Substitutions in a minibinder against an anti-anti-sigma factor

The target was an anti-anti-sigma factor from Pontibacter akesuensis.

Target sequence: MGVAVQHMGDYSLVVADGHVDAADCQALGKAINQAGLSLHGNVWVDCERVASISTEALRAVLSLSSTADKTGVALVFYQLSPALKEVMRDSRLDSVLHIVPSIAEAGKMCRKGRGL

Starting minibinder: MLSKEDKFKVRDLAIEFVEVQLERREKGGIELGFRLPQLLDKMIPIAGAEIAEELLDRVDASGKPISPEEADRILEEVLEEARRQ

This is the structural model for those sequences.
């Protein structure tokens, strides 16, 4: 499995590695649903080691981003490789997803999001 | 103002962050990815979120191991810039 999840108190951390397919996105979906049960749920997705992502996984991520928005879950992706950033740009997910360059920027975004 | 002891704790955590990041980039491993936010979470009670986050961004920027001397210098730069209001 290319995706694993750990609960970190106020947020769930999802770490992805290698090739991400639609089945891997089930773990992300569970994390988002669990975070949605809390008023201030955050899900952070570490993309440092993502080598590739299938078209079906891109569709799943788009759908999960919509679910997160509807349930008030802050879903943030960080440390995408240049190649993965181009994939996100080509699929226009970069305009929908909250993508930041680092863990530090994810922390800043989540603090600001709580104050929105 | 951080004490000398607190400065050593924070810069050591930053050095560990870079070491974990380099190991993860080289060897992979989902477990190492979980370590990175844990290290930041340890720094925040000591130095505050803004200092910790800025320090990590700077020490990780080169993509290379960082010496304690260099980490100390970067931390002092971050602290000095924070004092300039």
């Amino acid at each position: 499995m290319g995706v694993a999840v750990q609960h970190m108190g106020d947020y769930s951390l999802v770490v992805a590695d290698g090739h991400v397919d639609a089945a891997d996105c089930q773990a992300l979906g569970k994390a988002i649903n669990q975070a949605g049960l809390s008023l201030h749920g955050n899900v952070w997705v570490d993309c440092e080691r993502v080598a590739s992502i299938s078209t079906e996984a891109l569709r799943a991520v788009l759908s999960l981003s919509s679910t997160a928005d509807k349930t008030g879950v802050a879903l943030v992706f960080y440390q995408l490789s240049p190649a993965l950033k181009e994939v996100m740009r080509d699929s226009r997910l970069d305009s929908v997803l909250h993508i930041v360059p680092s863990i530090a920027e994810a922390g800043k975004m989540c603090r600001k999001g709580r104050g929105l | 103002m951080l004490s000398k002891e607190d400065k050593f704790k924070v810069r050591d955590l930053a050095i560990e962050f870079v070491e974990v990041q380099l190991e993860r980039r080289e060897k992979g491993g989902i477990e190492l990815g979980f370590r990175l936010p844990q290290l930041l979470d340890k720094m925040i009670p000591i130095a505050g979120a803004e200092i910790a986050e800025e320090l990590l961004d700077r020490v990780d920027a080169s993509g290379k191991p960082i010496s304690p001397e260099e980490a100390d210098r970067i931390l002092e730069e971050v602290l000095e810039e924070a004092r300039r209001q």

All structures and binding outcomes here were computed by a model, and none was measured.

Round 1. G33L placed leucine in the binder's second helix, where glycine had grazed target L13, V15 and D46. The variant was a poorer predicted binder than the starting design, which remained the incumbent. No reliable pose emerged. The helix probably lay too close to the target's strands here to admit a branched side chain.

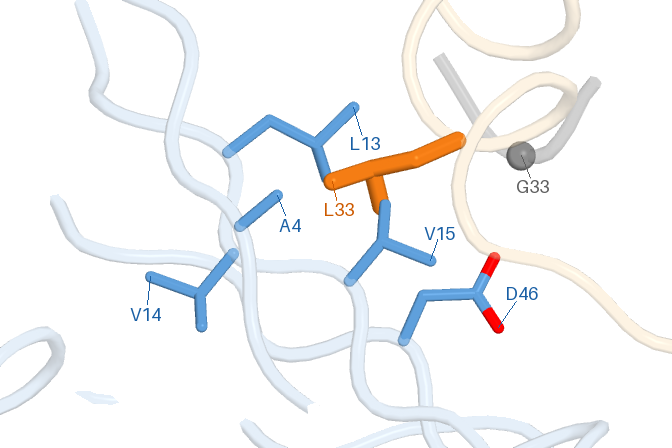
G33L laid onto the earlier pose near target L13, V15 and D46, with the old residue gray, the new one orange and target residues blue. Dashes in these pictures mark polar contacts in a single prediction; some don't hold up in repeat predictions, and the text doesn't count them.

Round 2. G33F was combined with E53S. In the third helix, binder E53 had packed against target A104 and K108 and formed a salt bridge with R111. The pair ranked lower and was dropped. Its pose was uncertain, and either crowding at position 33 or the missing charge at 53 could have been responsible.

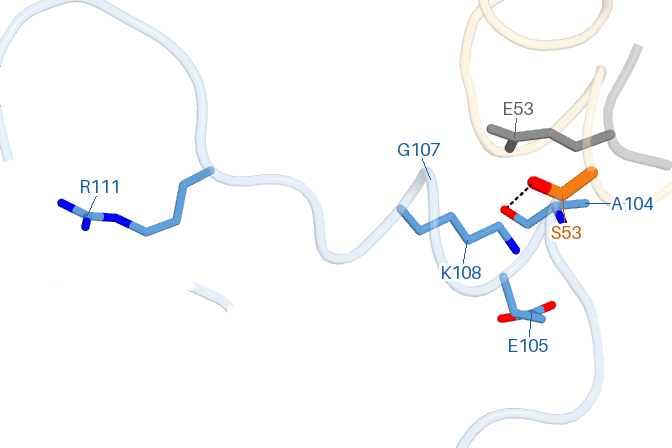
E53S beside target A104, K108 and R111.

Round 3. E50Y replaced a third-helix glutamate that only brushed target R111. The score was essentially unchanged, and the incumbent stayed. Tyrosine found no consistent partner, suggesting that this position lay at the margin of the interface.

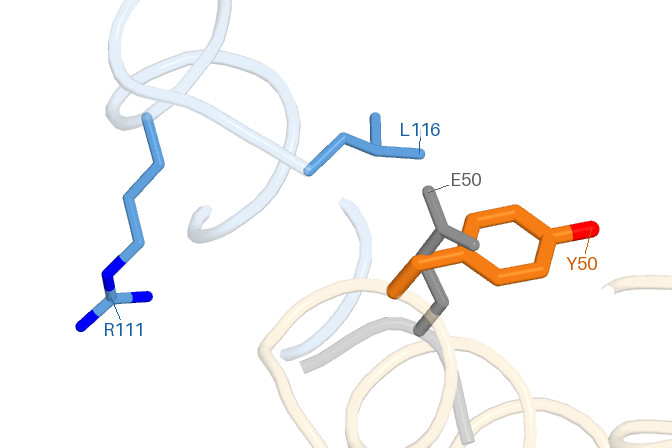
E50Y with target R111 and L116.

Round 4. E50G removed the same side chain, with its faint contact to target R111. The variant ranked about level with the incumbent and was not adopted. Although its pose was uncertain, the result again implied that this glutamate contributed little.

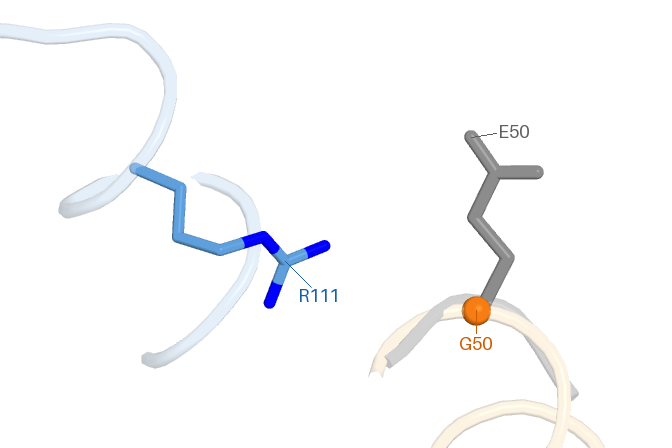
E50G near target R111.

Round 5. E53Q exchanged the binder's salt-bridge partner for target R111 for a neutral amide of similar size. It was inferior by the score and was discarded. The model could not place the binder with confidence. Because glutamine preserves the reach of glutamate, the negative charge was probably what mattered.

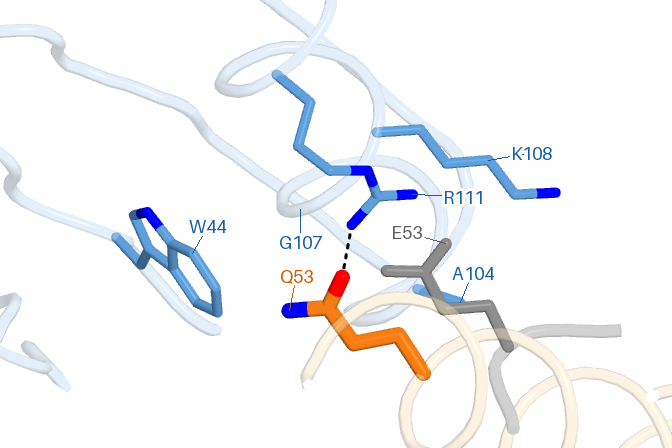
E53Q among target A104, G107, K108 and R111.

Round 6. E53N put a shorter amide in place of the glutamate lying along target A104, K108 and R111. This was predicted to destabilize the complex, so E53 remained. No dependable pose was obtained. Like glutamine, asparagine lacks the charge to complement this basic stretch of target helix.

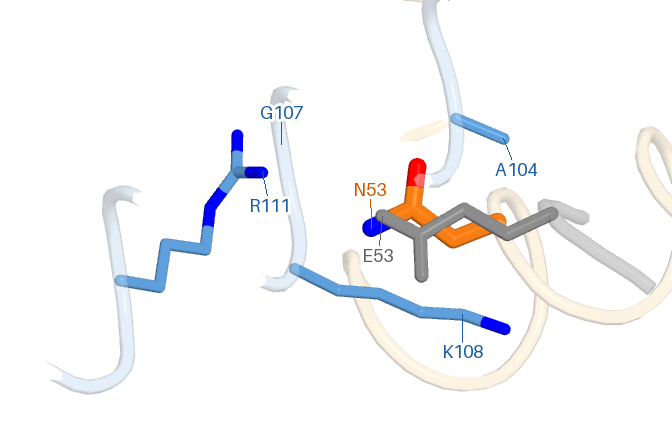
E53N with target A104, K108 and R111.

Round 7. R24Y changed a first-helix arginine that had formed a salt bridge with target D46 and packed against E48 and R49. The variant ranked far higher and became the incumbent. Tyrosine hydrogen-bonded to target D46 and packed against all three residues. Its ring probably supplied a firmer packing surface while retaining a polar link, and it removed a positive charge from beside target R49. Elsewhere, binder P37 gained contact with target W44 and binder Q38 a hydrogen bond to target Q6. Binder Q21 lost its bond to target Q79, and binder I30 its packing on target D17.

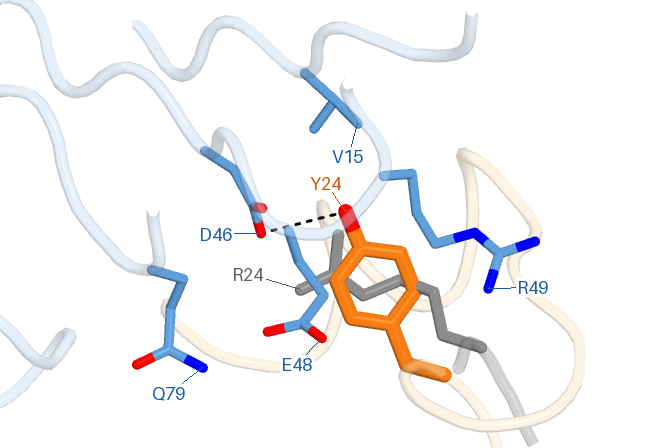
R24Y beside target D46, E48 and R49.

Round 8. P37A replaced a second-helix proline that had rested on target L13, W44 and I103. The variant was a better predicted binder and was carried forward with Y24. Alanine only grazed target M8, Y11, L13 and I103, so its own contacts did not explain the gain. Removing proline may have let the helix settle more favorably. Binder L40 took over from L36 against target I103, the Q21 and I30 contacts returned, and the bond from binder Q38 to target Q6 disappeared.

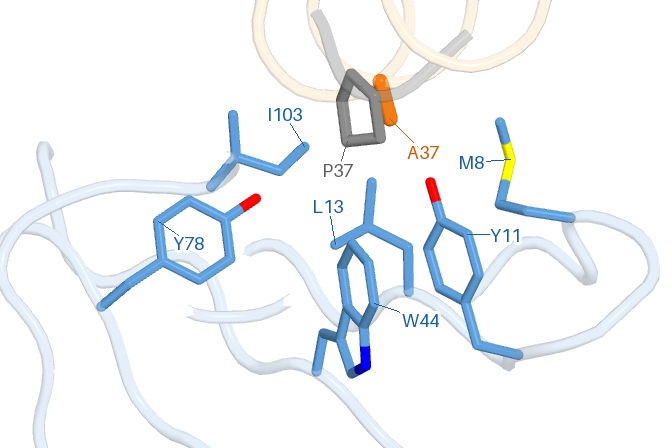
P37A among target M8, Y11, L13, W44 and I103.

Round 9. D41T altered a second-helix aspartate that lightly touched target M8 and Y11, and had hydrogen-bonded to Y11 in the starting design. It was greatly inferior by the score and was rejected. The pose became uncertain. The incumbent's light contacts hardly accounted for so large a loss, though threonine may have been a poor partner for the tyrosine hydroxyl, or its branching may have strained the helix.

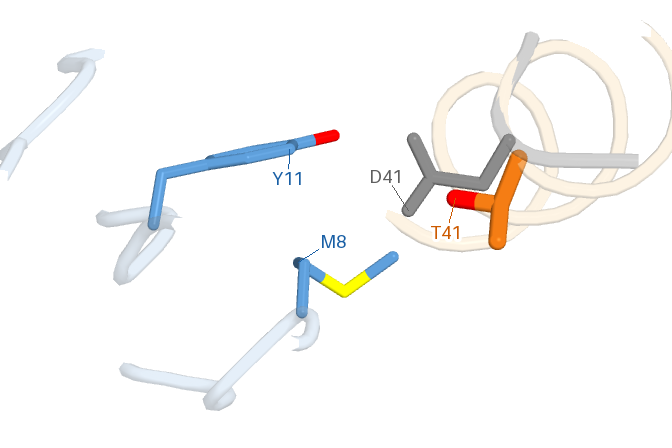
D41T laid onto the earlier pose near target M8 and Y11.

Round 10. E26Q neutralized a first-helix glutamate at the fringe of target R49. Predicted binding was about the same, and the incumbent was retained. Glutamine made the same glancing contact, so the charge here appeared dispensable.

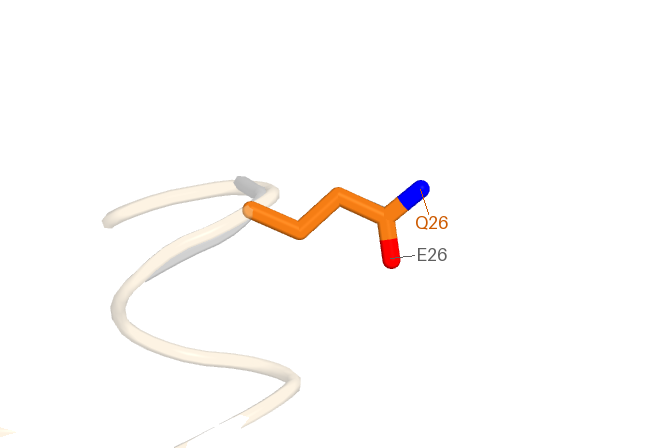
E26Q, with no target residue close enough to be drawn.

Round 11. F17L shortened a first-helix side chain that had packed against target I103. The variant was a much poorer predicted binder and was set aside. Leucine held no steady target contact, apparently lacking the ring's reach. Binder L56 gained packing on target A104, but binder Q21 and R25 lost their bond to target Q79 and packing on target E48, respectively.

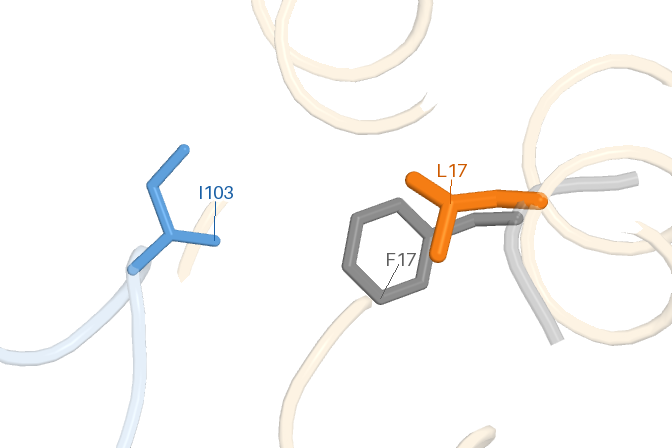
F17L near target I103.

Round 12. G29E and E50R were introduced together. Binder G29, in the loop between the first two helices, had skimmed target D17, while binder E50 had skimmed target R111. The pair ranked far lower and was not kept. Neither new residue made a lasting contact, and the same Q21 and R25 interactions were lost. Each substitution put a charge near a like charge, and the loop may also have needed glycine's flexibility, but their effects could not be separated.

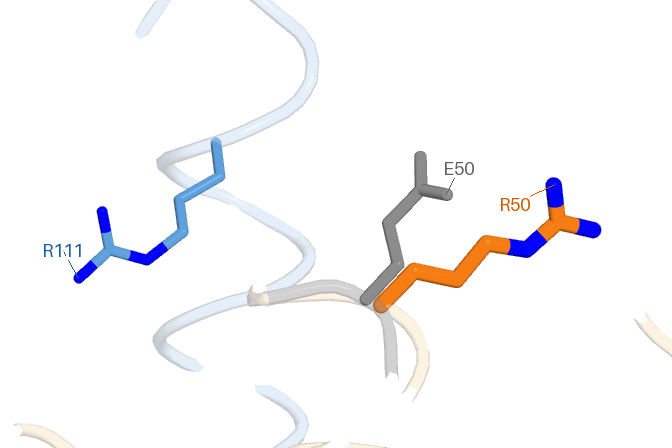
E50R near target R111.

Round 13. Q21R replaced the first-helix glutamine that hydrogen-bonded to target Q79. It was predicted to destabilize the complex severely, and Q21 stayed. Arginine packed on target Q79 and formed a salt bridge with target E48, while binder R25 lost its packing there. The new arginine may have competed with its neighbor, showing how an added salt bridge can come at the expense of existing contacts.

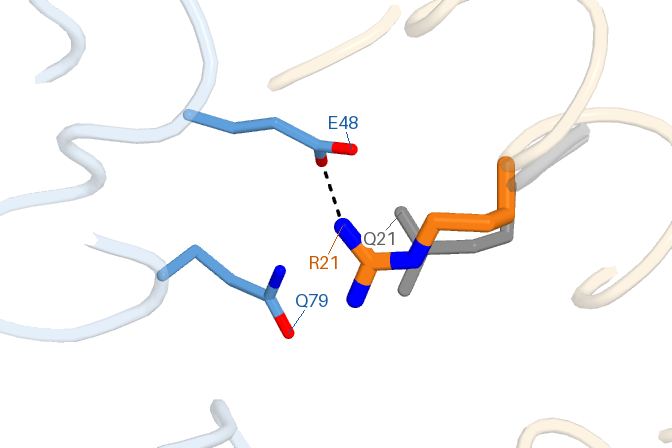
Q21R with target E48 and Q79.

Round 14. Y24H exchanged the binder tyrosine that bonded to target D46 and packed against D46, E48 and R49. The variant ranked much lower, so tyrosine was kept. No trustworthy pose resulted. Histidine, shorter than both tyrosine and the original arginine, may have been unable to cover this patch and still reach D46.

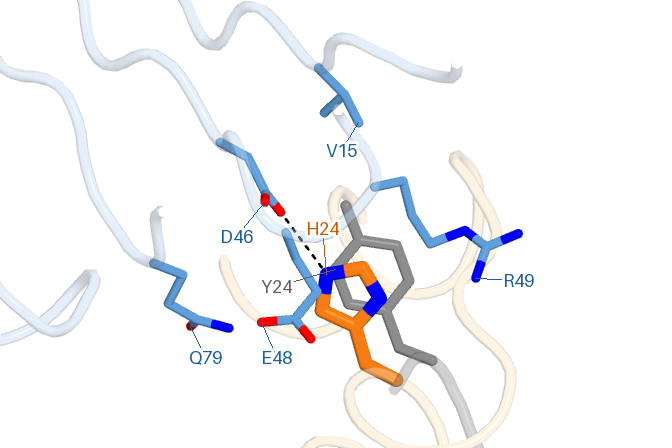
Y24H near target D46, E48 and R49.

Round 15. Q38T shortened a second-helix residue that had lain against target M8. The score showed no clear difference, and the incumbent stood. Threonine only brushed the methionine, suggesting that close packing here added little.

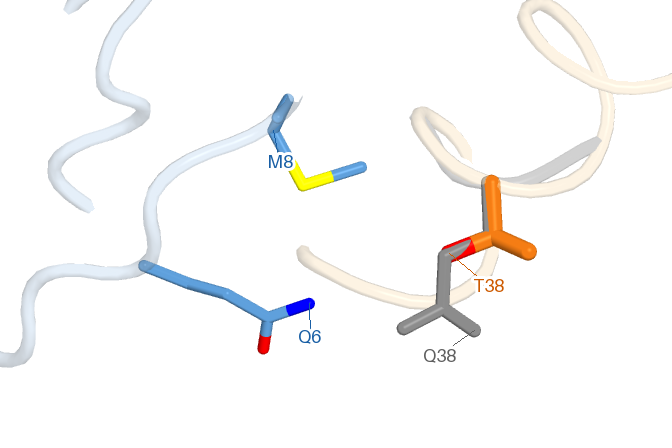
Q38T beside target Q6 and M8.

Round 16. E53I introduced a hydrophobic residue where binder E53 had packed on target A104, G107 and K108, bonded to the K108 backbone and paired with R111. It was a far poorer predicted binder and was rejected. The pose was again unresolved. Isoleucine could supply neither polar interaction, consistent with the need for charge suggested by the two amides.

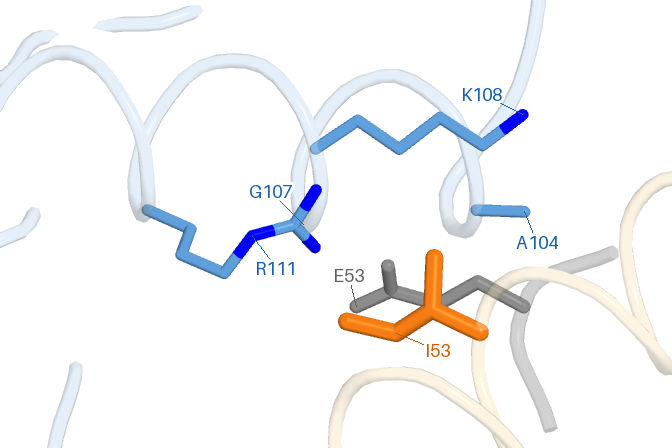
E53I among target A104, G107, K108 and R111.

Round 17. F17W enlarged the binder ring that rested on target I103. The variant was markedly inferior by the score, leaving F17 in place. Tryptophan still packed on I103, and new contacts linked binder R25, G29 and A37 to target E48, D17 and M8, respectively. However, binder Y24 lost its hold on target D46, and binder Q21 its bond to target Q79. The bulkier ring probably shifted the first helix. Together with the leucine result, this suggested a narrow size preference.

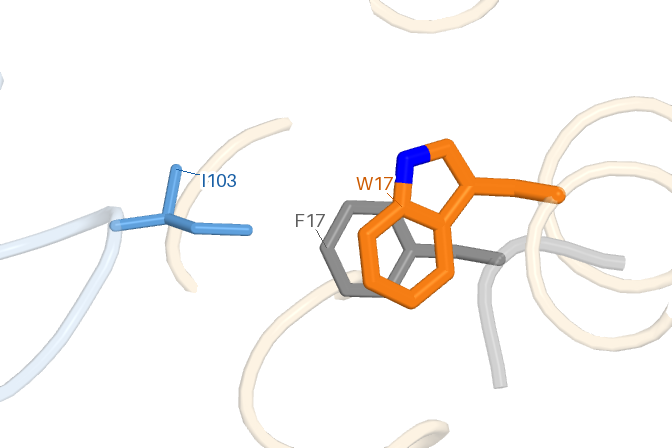
F17W against target I103.

Round 18. L40F was paired with D57L. Binder L40, in the second helix, had packed on target I103. Binder D57, in the third, had hydrogen-bonded to target S102 and formed a salt bridge with K108, but sat near the like-charged E105. The pair was predicted to stabilize the complex and became the incumbent. F40 contacted both target W44 and I103, while L57 packed along target A104, E105 and K108. Binder R25 gained a salt bridge with target E48, and binder Q21 lost its bond to target Q79. Broader hydrophobic contact and relief of repulsion were both plausible causes, but neither substitution was tested alone.

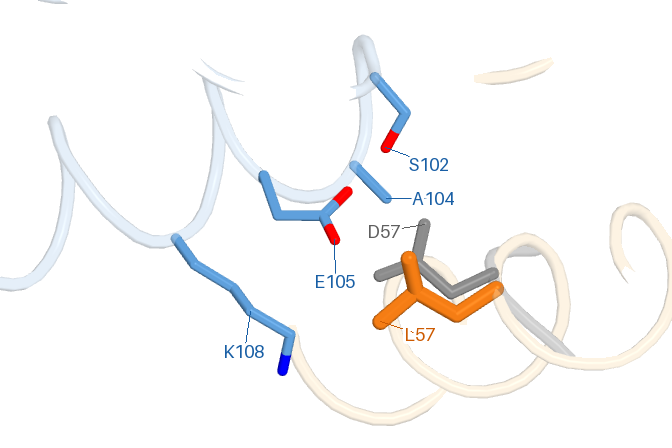
D57L beside target S102, A104, E105 and K108.

The best design carried R24Y, P37A, L40F and D57L. It ranked far higher than the starting design, and its interface was predicted with confidence.

Final minibinder: MLSKEDKFKVRDLAIEFVEVQLEYREKGGIELGFRLAQLFDKMIPIAGAEIAEELLLRVDASGKPISPEEADRILEEVLEEARRQ

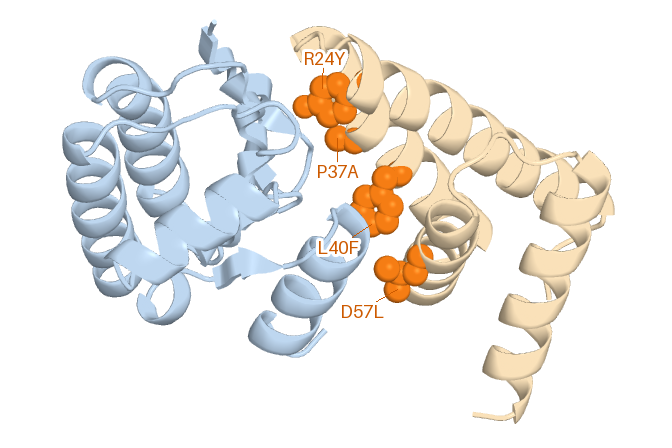
The final complex, with the target pale blue, the binder pale orange and the side chains that differ from the start as orange spheres.

For this target, the predictions favored a hydrophobic center bordered by specific polar contacts. Binder F17 and F40 covered target I103, with F40 also reaching W44. Binder I30 and F34 lay on the target's strands around A4 and V15, although neither was varied. Alanine was preferred to proline at binder position 37, and glycine to leucine at 33.

On one flank, the predictions favored tyrosine at binder position 24 against target D46, E48 and R49, with binder R25 pairing with target E48. On the other, they favored glutamate at 53 for target K108 and R111, supported by binder E54 and with leucine at 57 accepted alongside F40. Binder D41 bonded to target Y11 and was preferred to threonine. Positions 26, 38 and 50 tolerated the single substitutions tried. The predictions argued against resizing F17, putting arginine at 21 or histidine at 24, adding bulk at 33, and removing the charge at 53.